Client: The target is the serine/threonine-protein kinase RsbW: MDQPRMTLRLPPGTEDVARLLDEVEAFAEQAEIPTALAMRLALVAEELAANVVMHGTGAGFFAFTATVTEAGVAIAFEDDGPEFDPLAAPAAHTEEGVDSREVGGLGLHLLRKMTRDASWERRAGVNRLTCLLPREF

The starting binder is: GLSEPEMKTRERHRPFREYLASLKIQLAEQKEMYRNSGDGREKAHIQEIIEIIEAQIAYLEGVLP

A model of the two together, with the target as the first chain:
Amino acid sequence: MDQPRMTLRLPPGTEDVARLLDEVEAFAEQAEIPTALAMRLALVAEELAANVVMHGTGAGFFAFTATVTEAGVAIAFEDDGPEFDPLAAPAAHTEEGVDSREVGGLGLHLLRKMTRDASWERRAGVNRLTCLLPREF
Amino acid sequence: GLSEPEMKTRERHRPFREYLASLKIQLAEQKEMYRNSGDGREKAHIQEIIEIIEAQIAYLEGVLP
Repeated sequence: MDQPRMTLRLPPGTEDVARLLDEVEAFAEQAEIPTALAMRLALVAEELAANVVMHGTGAGFFAFTATVTEAGVAIAFEDDGPEFDPLAAPAAHTEEGVDSREVGGLGLHLLRKMTRDASWERRAGVNRLTCLLPREF
Repeated sequence: GLSEPEMKTRERHRPFREYLASLKIQLAEQKEMYRNSGDGREKAHIQEIIEIIEAQIAYLEGVLP
């Protein structure tokens, strides 16, 4: 397999978000991901995991997968918390958070600006988000 | 002293602070390029870059101590 990949499954605690970021940093070094892309990957990972800590009451886990591809870093994120679509909340209520001043909107705004081809689904009690973090703007 | 998790958290913040500083420099550069551009497609592309940089700055300022 020529595509560097990491997968990490953790309980949703504050210490576990820090553990995820340590593993993302180690992965980026091992996969020789350019520094700016590695930083954006860390921000996406932090936001996705922090959402579960803040909103995932009763969640037993989150899982983060990153795969380096020619187009960038393909990300998959899963959690077993309450149904929560980070892509649809503002879309379901129109685009209110243009400037991201809505409560908790900075992370969603960041995800939207930095990722492409984002898709969300809920299946068998698990939220699954996939997206692409592109190499270049 | 700090516990091991607290020490790792503090170490984690240093690269993000350095990145935040570099983003502010990049933002100033992109804004200058925007002002100097005479091409509407180029300006639109630069504006997209600016917005991505601004989103990162805002996020980092919200999560860093």

Consultant: Every structure and binding effect here comes from computation rather than measurement.

Client: The first step is I52->L, in the binder's second helix, where I52 rests against target K113 and F137. Is predicted binding up, down, or flat?

Consultant: Down. Leucine keeps both contacts and adds target M114, but the binder shifts position. The two side chains are equally large and branch differently, so shape probably matters here. The starting design remains our template, the best design so far.

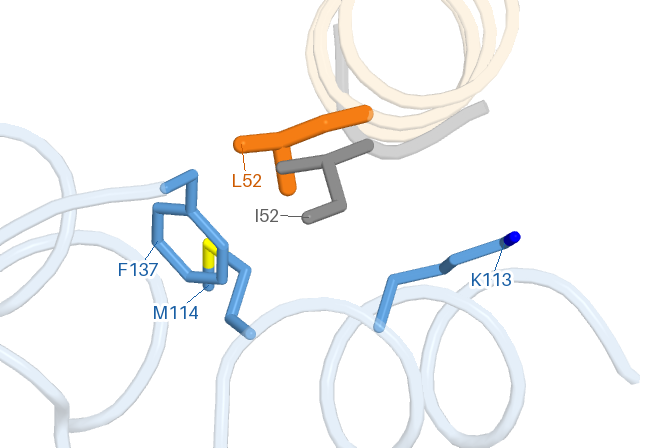
Binder I52->L beside target K113, M114 and F137, with the old side chain gray, the new one orange and the target's residues blue. Each close-up shows one of several predicted models, with close polar atoms joined by dashes; a bond that most other predictions lack is treated as absent in the text.

Client: On the same helix, A58 only grazes target L106. If the A58->F variant were made, would it be expected to lose grip?

Consultant: Yes, its predicted grip would loosen. The ring does settle against target L106, so the contacts don't explain the loss. The template keeps alanine.

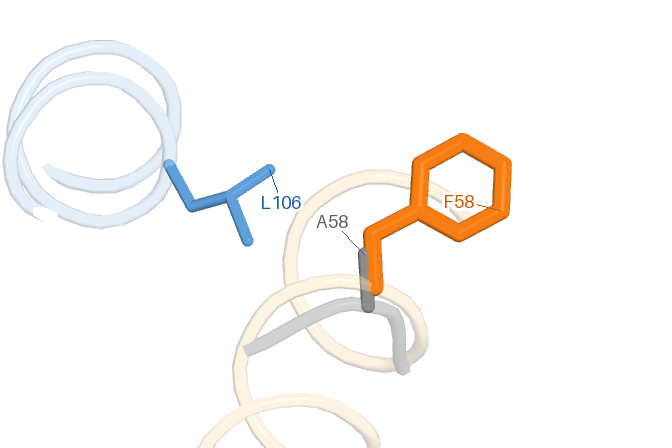
Binder A58->F beside target L106.

Client: L60, also in the second helix, lies against target L43. Can the L60->R variant out-bind the template in the predictions?

Consultant: No, it falls far short, and the binder can't be placed on the target with confidence. Arginine likely brings a charge into a nonpolar spot, where shedding its surrounding water is costly. L60 stays.

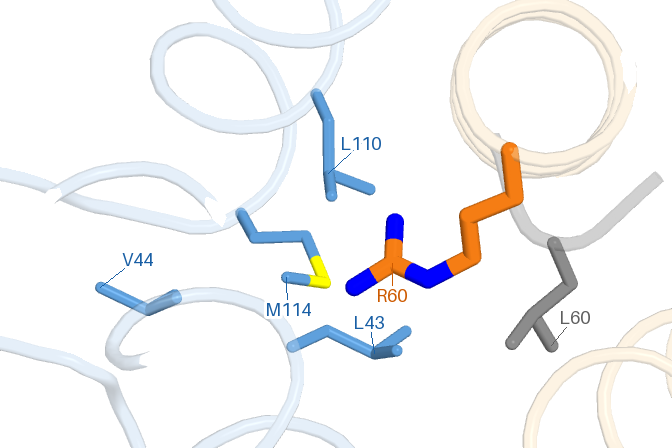
Binder L60->R laid onto the template's pose, near target L43, V44, L110 and M114.

Client: Second-helix I49 just brushes target F137. Up, down, or flat: modelled binding after I49->L?

Consultant: Up. L49 makes fuller contact with target F137. Leucine branches farther from the backbone than isoleucine, which may help it meet the aromatic ring. I49->L joins the template.

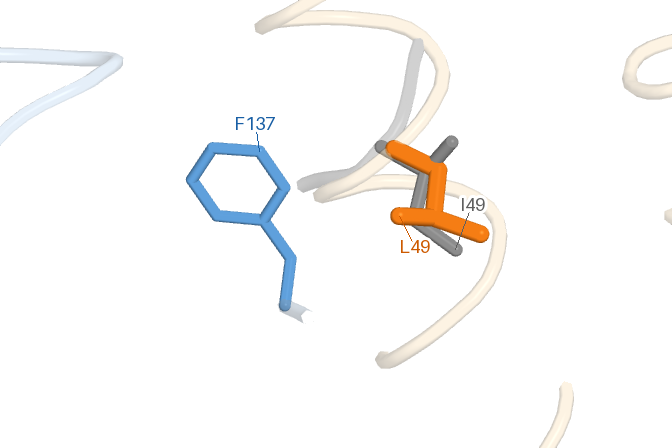
Binder I49->L beside target F137.

Client: In the template's first helix, R12 forms a salt bridge with target D22, and Y19 leans on target M39. Would an R12->L/Y19->Q variant be predicted to lose grip?

Consultant: Yes, by a wide margin, and no reliable bound arrangement emerges. Leucine can't pair with an acid, and glutamine offers methionine less nonpolar surface than a ring does. Either change could be responsible, and neither is kept.

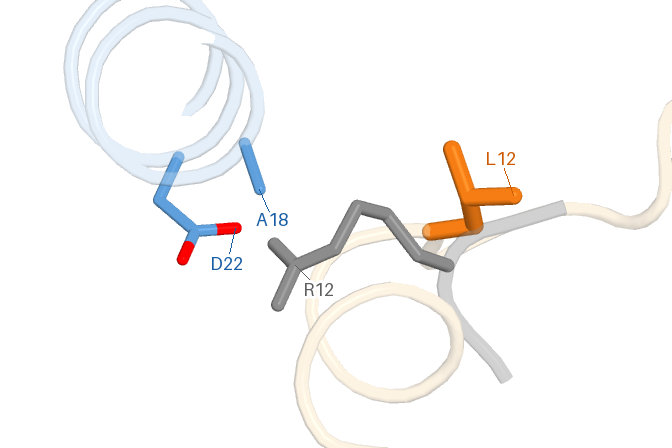
Binder R12->L superimposed on the template's pose, near target A18 and D22.

Client: F16->M/Q56->T changes both helices. F16 sits among target L21, M39, A42 and L43, and Q56 among target R40, L43, L110 and M114. Can this variant out-bind the template?

Consultant: No, it is predicted to fall far short. M16 retains only target M39 and L43, and T56 only target M114. The binder shifts, bringing its L23 and I53 onto target F137, while its E51 and A55 lose their links to target K113 and its Y59 loses a hydrogen bond to target E46. The original side chains probably help seat the helices, though their effects can't be separated. Both stay.

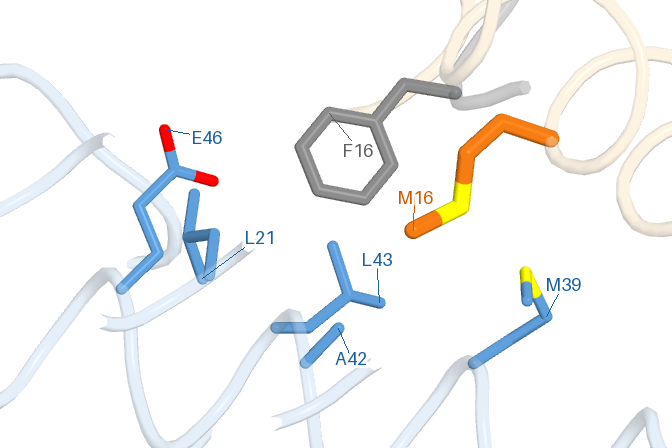
Binder F16->M among target L21, M39, A42, L43 and E46.

Client: In the first helix, R12 pairs with target D22, and P15 hardly reaches target M39. Is computed binding up, down, or flat after R12->H/P15->R?

Consultant: Up, by a lot. H12 nestles against target A18, L21 and D22, hydrogen-bonding to D22 and the backbone of A18. R15 lies along target E25 and forms a salt bridge with it, although binder L49 loses its packing against target F137. The new pair seems to suit this acidic stretch, and removing a proline may also steady the helix. Neither swap earns the credit alone, and both enter the template.

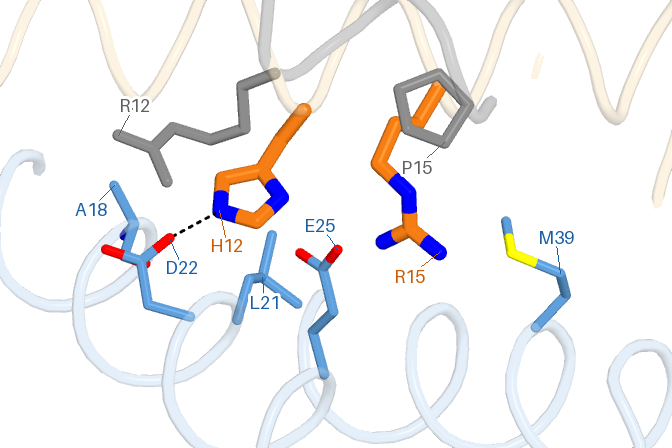
Binder R12->H/P15->R with target A18, L21, D22, E25 and M39.

Client: What about P5->K/Y59->R? First-helix P5 touches target E15. Second-helix Y59 contacts target L43, E47, L106, G107 and L110, and hydrogen-bonds to target E46 and E47. Would this variant lose grip?

Consultant: Yes, its predicted grip would loosen sharply, leaving no trustworthy pose. I suspect the loss of tyrosine, whose ring and hydroxyl suit a site that is part greasy and part polar, but P5->K may contribute. The template is unchanged.

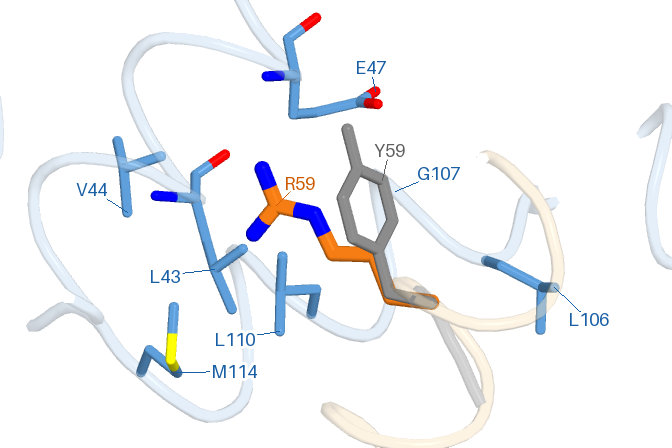
Binder Y59->R laid onto the template's pose, among target L43, E47, L106, G107 and L110.

Client: In the first helix, T9 skims target A18, while H12 has its contacts with target A18, L21 and D22. Can T9->K/H12->R out-bind the template?

Consultant: No, the prediction is about a tie. K9 finds no steady partner, and R12 touches target L21 and forms a salt bridge with target D22. Binder L49 regains target F137, but binder K8 loses its bridge to target D22, and binder R15 and F16 stop packing against target E25 and L21, respectively. These trades may cancel, suggesting histidine isn't the only workable residue at 12. The template keeps T9 and H12.

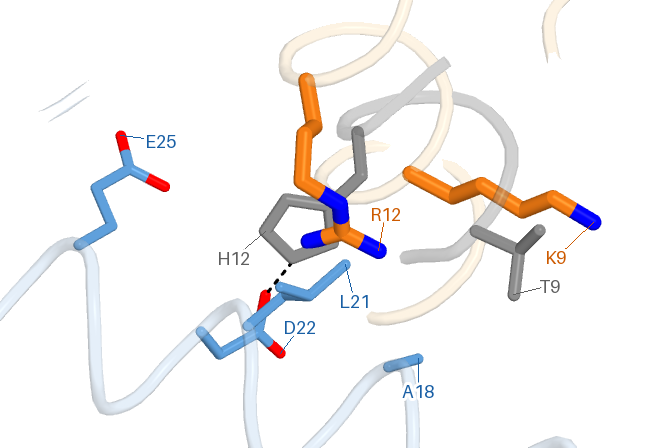
Binder T9->K/H12->R with target A18, L21, D22 and E25.

Client: H12->P replaces that same histidine, with its hydrogen bonds to target A18 and D22. Up, down, or flat for predicted binding?

Consultant: Down. Proline makes only glancing contact with target A18, and binder K8 loses its salt bridge to target D22. Proline can't donate those hydrogen bonds and may distort the helix as well. H12 stays.

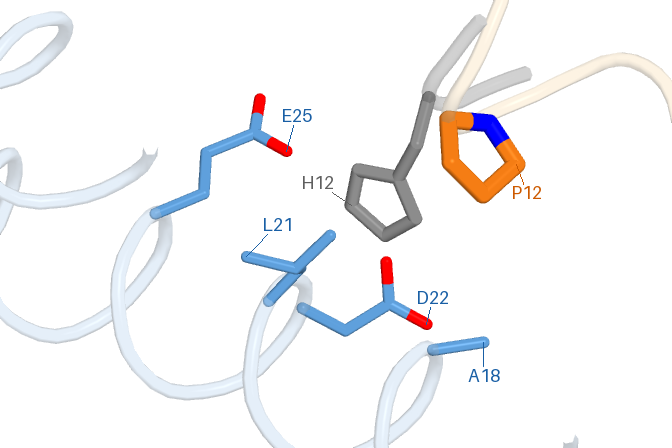
Binder H12->P beside target A18, L21, D22 and E25.

Client: In the second helix, I52 meets target K113 and F137, and A55 also meets that lysine. If the I52->W/A55->N variant were made, would it lose grip?

Consultant: Yes, its expected grip would be far weaker, and there is no dependable pose to inspect. Both replacements are larger, so crowding around target K113 is plausible, though I can't assign it to either swap. Neither is carried forward.

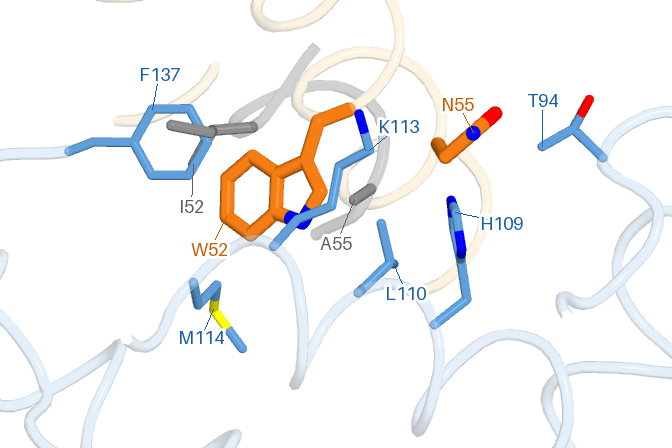
Binder I52->W/A55->N overlaid on the template's pose, near target H109, L110, K113, M114 and F137.

Client: H12->F puts a different ring where histidine meets target A18, L21 and D22. Can it out-bind the template?

Consultant: No, it falls short in the predictions. Phenylalanine still lies against target L21 and D22, but makes neither hydrogen bond. Together with the proline and arginine results, this suggests position 12 benefits from a polar group that can engage target D22. The template keeps H12.

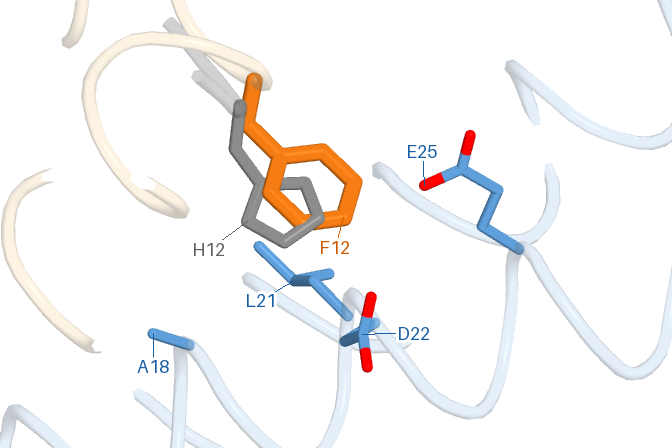
Binder H12->F beside target A18, L21, D22 and E25.

Client: First-helix R15 rests on target E25 and pairs with its charge. Does modelled binding go up, down, or stay flat after R15->N?

Consultant: Roughly flat. Asparagine only brushes target E25 and M39, so the salt bridge appears dispensable, however attractive it looks in the structure. With no gain from the swap, R15 stays.

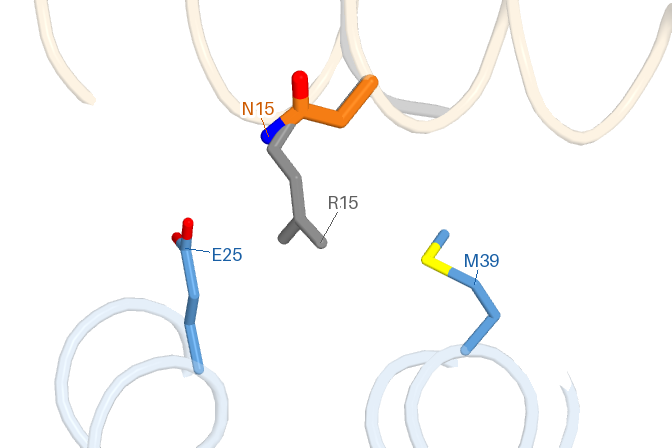
Binder R15->N near target E25 and M39.

Client: Y59->H changes only the tyrosine that sits among target L43, L106, G107 and L110 and bonds to target E46 and E47. Would that variant lose grip?

Consultant: Yes, its computed grip would loosen. Histidine keeps a hydrogen bond to target E46 and touches target E47 and L110, but gives up the rest. Binder I52 trades target K113 for M114, binder V63 reaches target E46, and binder F16 leaves target A42. The smaller ring probably can't span the site as tyrosine does. Y59 is retained.

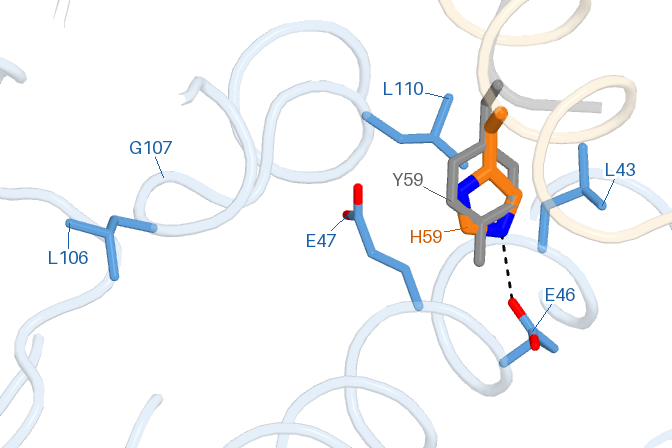
Binder Y59->H among target L43, E46, E47, L106, G107 and L110.

Client: First-helix K8 forms a salt bridge with target D22, and second-helix E51 forms one with target K113. Can K8->Q/E51->Q out-bind the template?

Consultant: No, it is predicted to roughly tie. Each glutamine touches the same partner as before and hydrogen-bonds to it. Neutral polar contacts seem able to stand in for these charge pairs, at least when swapped together. The template keeps K8 and E51.

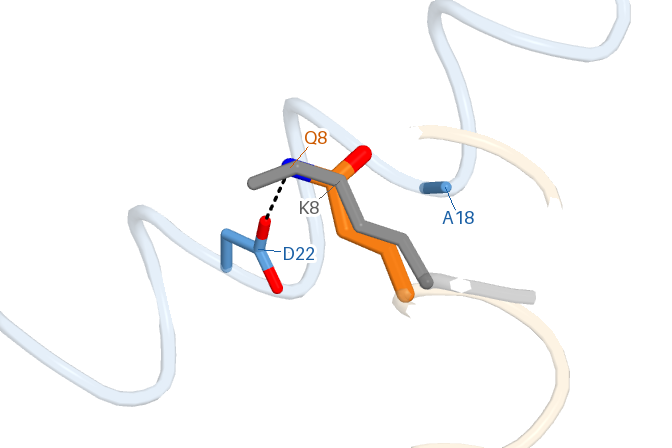
Binder K8->Q near target A18 and D22.

Client: Back to R15 and its bridge to target E25. Up, down, or flat: predicted binding after R15->Y?

Consultant: Down. Tyrosine lies against target M39 instead, and binder H12 loses both its hydrogen bond to the target's A18 backbone and its packing against D22. Since asparagine gives up the bridge at no clear cost, the likelier problem is the bulky ring unsettling H12. R15 stays.

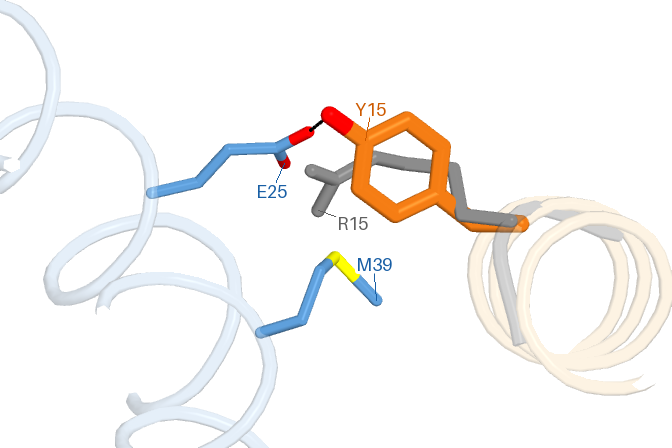
Binder R15->Y near target E25 and M39.

Client: L60->R comes up again, now on the current template, where L60 still contacts target L43. Would it lose grip here?

Consultant: Yes, its predicted grip would loosen greatly, again with no convincing placement. The swaps adopted since the earlier attempt apparently do nothing to make this nonpolar spot accept a long, charged side chain. Leucine remains.

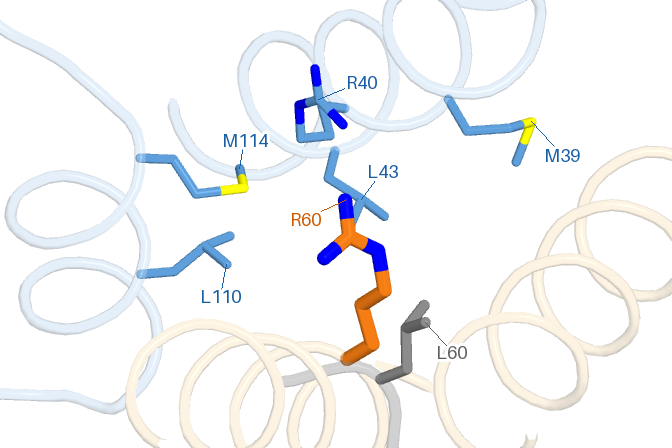
Binder L60->R laid onto the template's pose, near target M39, R40, L43, L110 and M114.

Client: Second-helix A55 sits against target K113. Can the A55->Q variant out-bind the template?

Consultant: No, its modelled binding falls far short. Glutamine contacts target H109 instead, and binder I52 also loses target K113. A small side chain probably lets the helix lie close here, which would also fit the result for I52->W/A55->N. A55 stays.

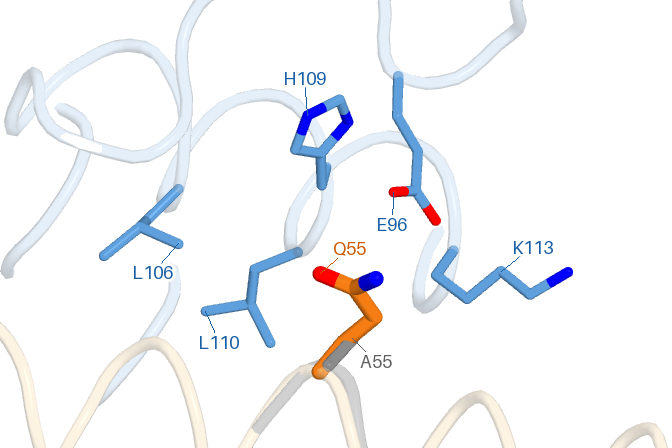
Binder A55->Q with target E96, L106, H109, L110 and K113.

Client: Which design comes out best overall?

Consultant: The one carrying I49->L/R12->H/P15->R. Its predicted binding is far better than the starting design's, and its interface is modelled with confidence. Its sequence is: GLSEPEMKTREHHRRFREYLASLKIQLAEQKEMYRNSGDGREKAHIQELIEIIEAQIAYLEGVLP

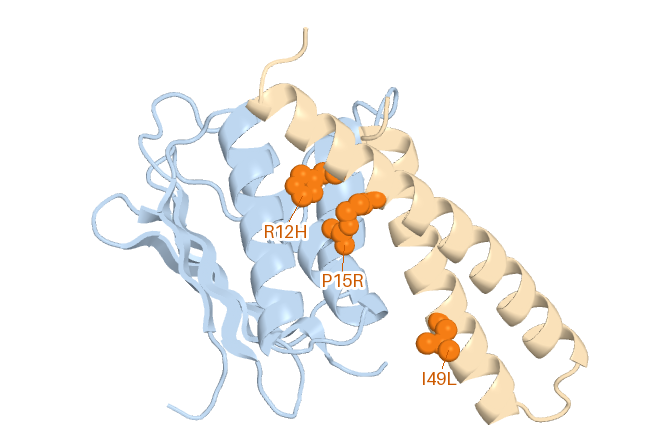
The whole final complex, with the target pale blue, the binder pale orange and the side chains that differ from the start as orange spheres.

Client: So what does this target want from a binder?

Consultant: The predictions favor close coverage of the patch around target M39, L43, L110 and M114, supplied by binder F16, Y19, Q56, Y59 and L60. The clearest evidence is for tyrosine at 59, combining broad packing with hydrogen bonds to target E46 and E47, and nonpolar leucine at 60. The case for rings at 16 and 19 and glutamine at 56 rests on paired swaps. Near target K113 and F137, the favored binder residues are a small alanine at 55, isoleucine at 52 and leucine at 49, although that leucine's packing doesn't persist in the final model.

Along the target's acidic D22 and E25, they favor polar partners. Binder H12 and R15 bring a large predicted gain together, yet arginine at 12, alongside T9->K, or asparagine at 15 does about as well, as do glutamines at 8 and 51. The binder swaps to avoid are arginine at 60, a longer side chain at 55, histidine at 59, leucine at 52, proline or phenylalanine at 12, and bulky rings at 15 or 58, even where they add a contact.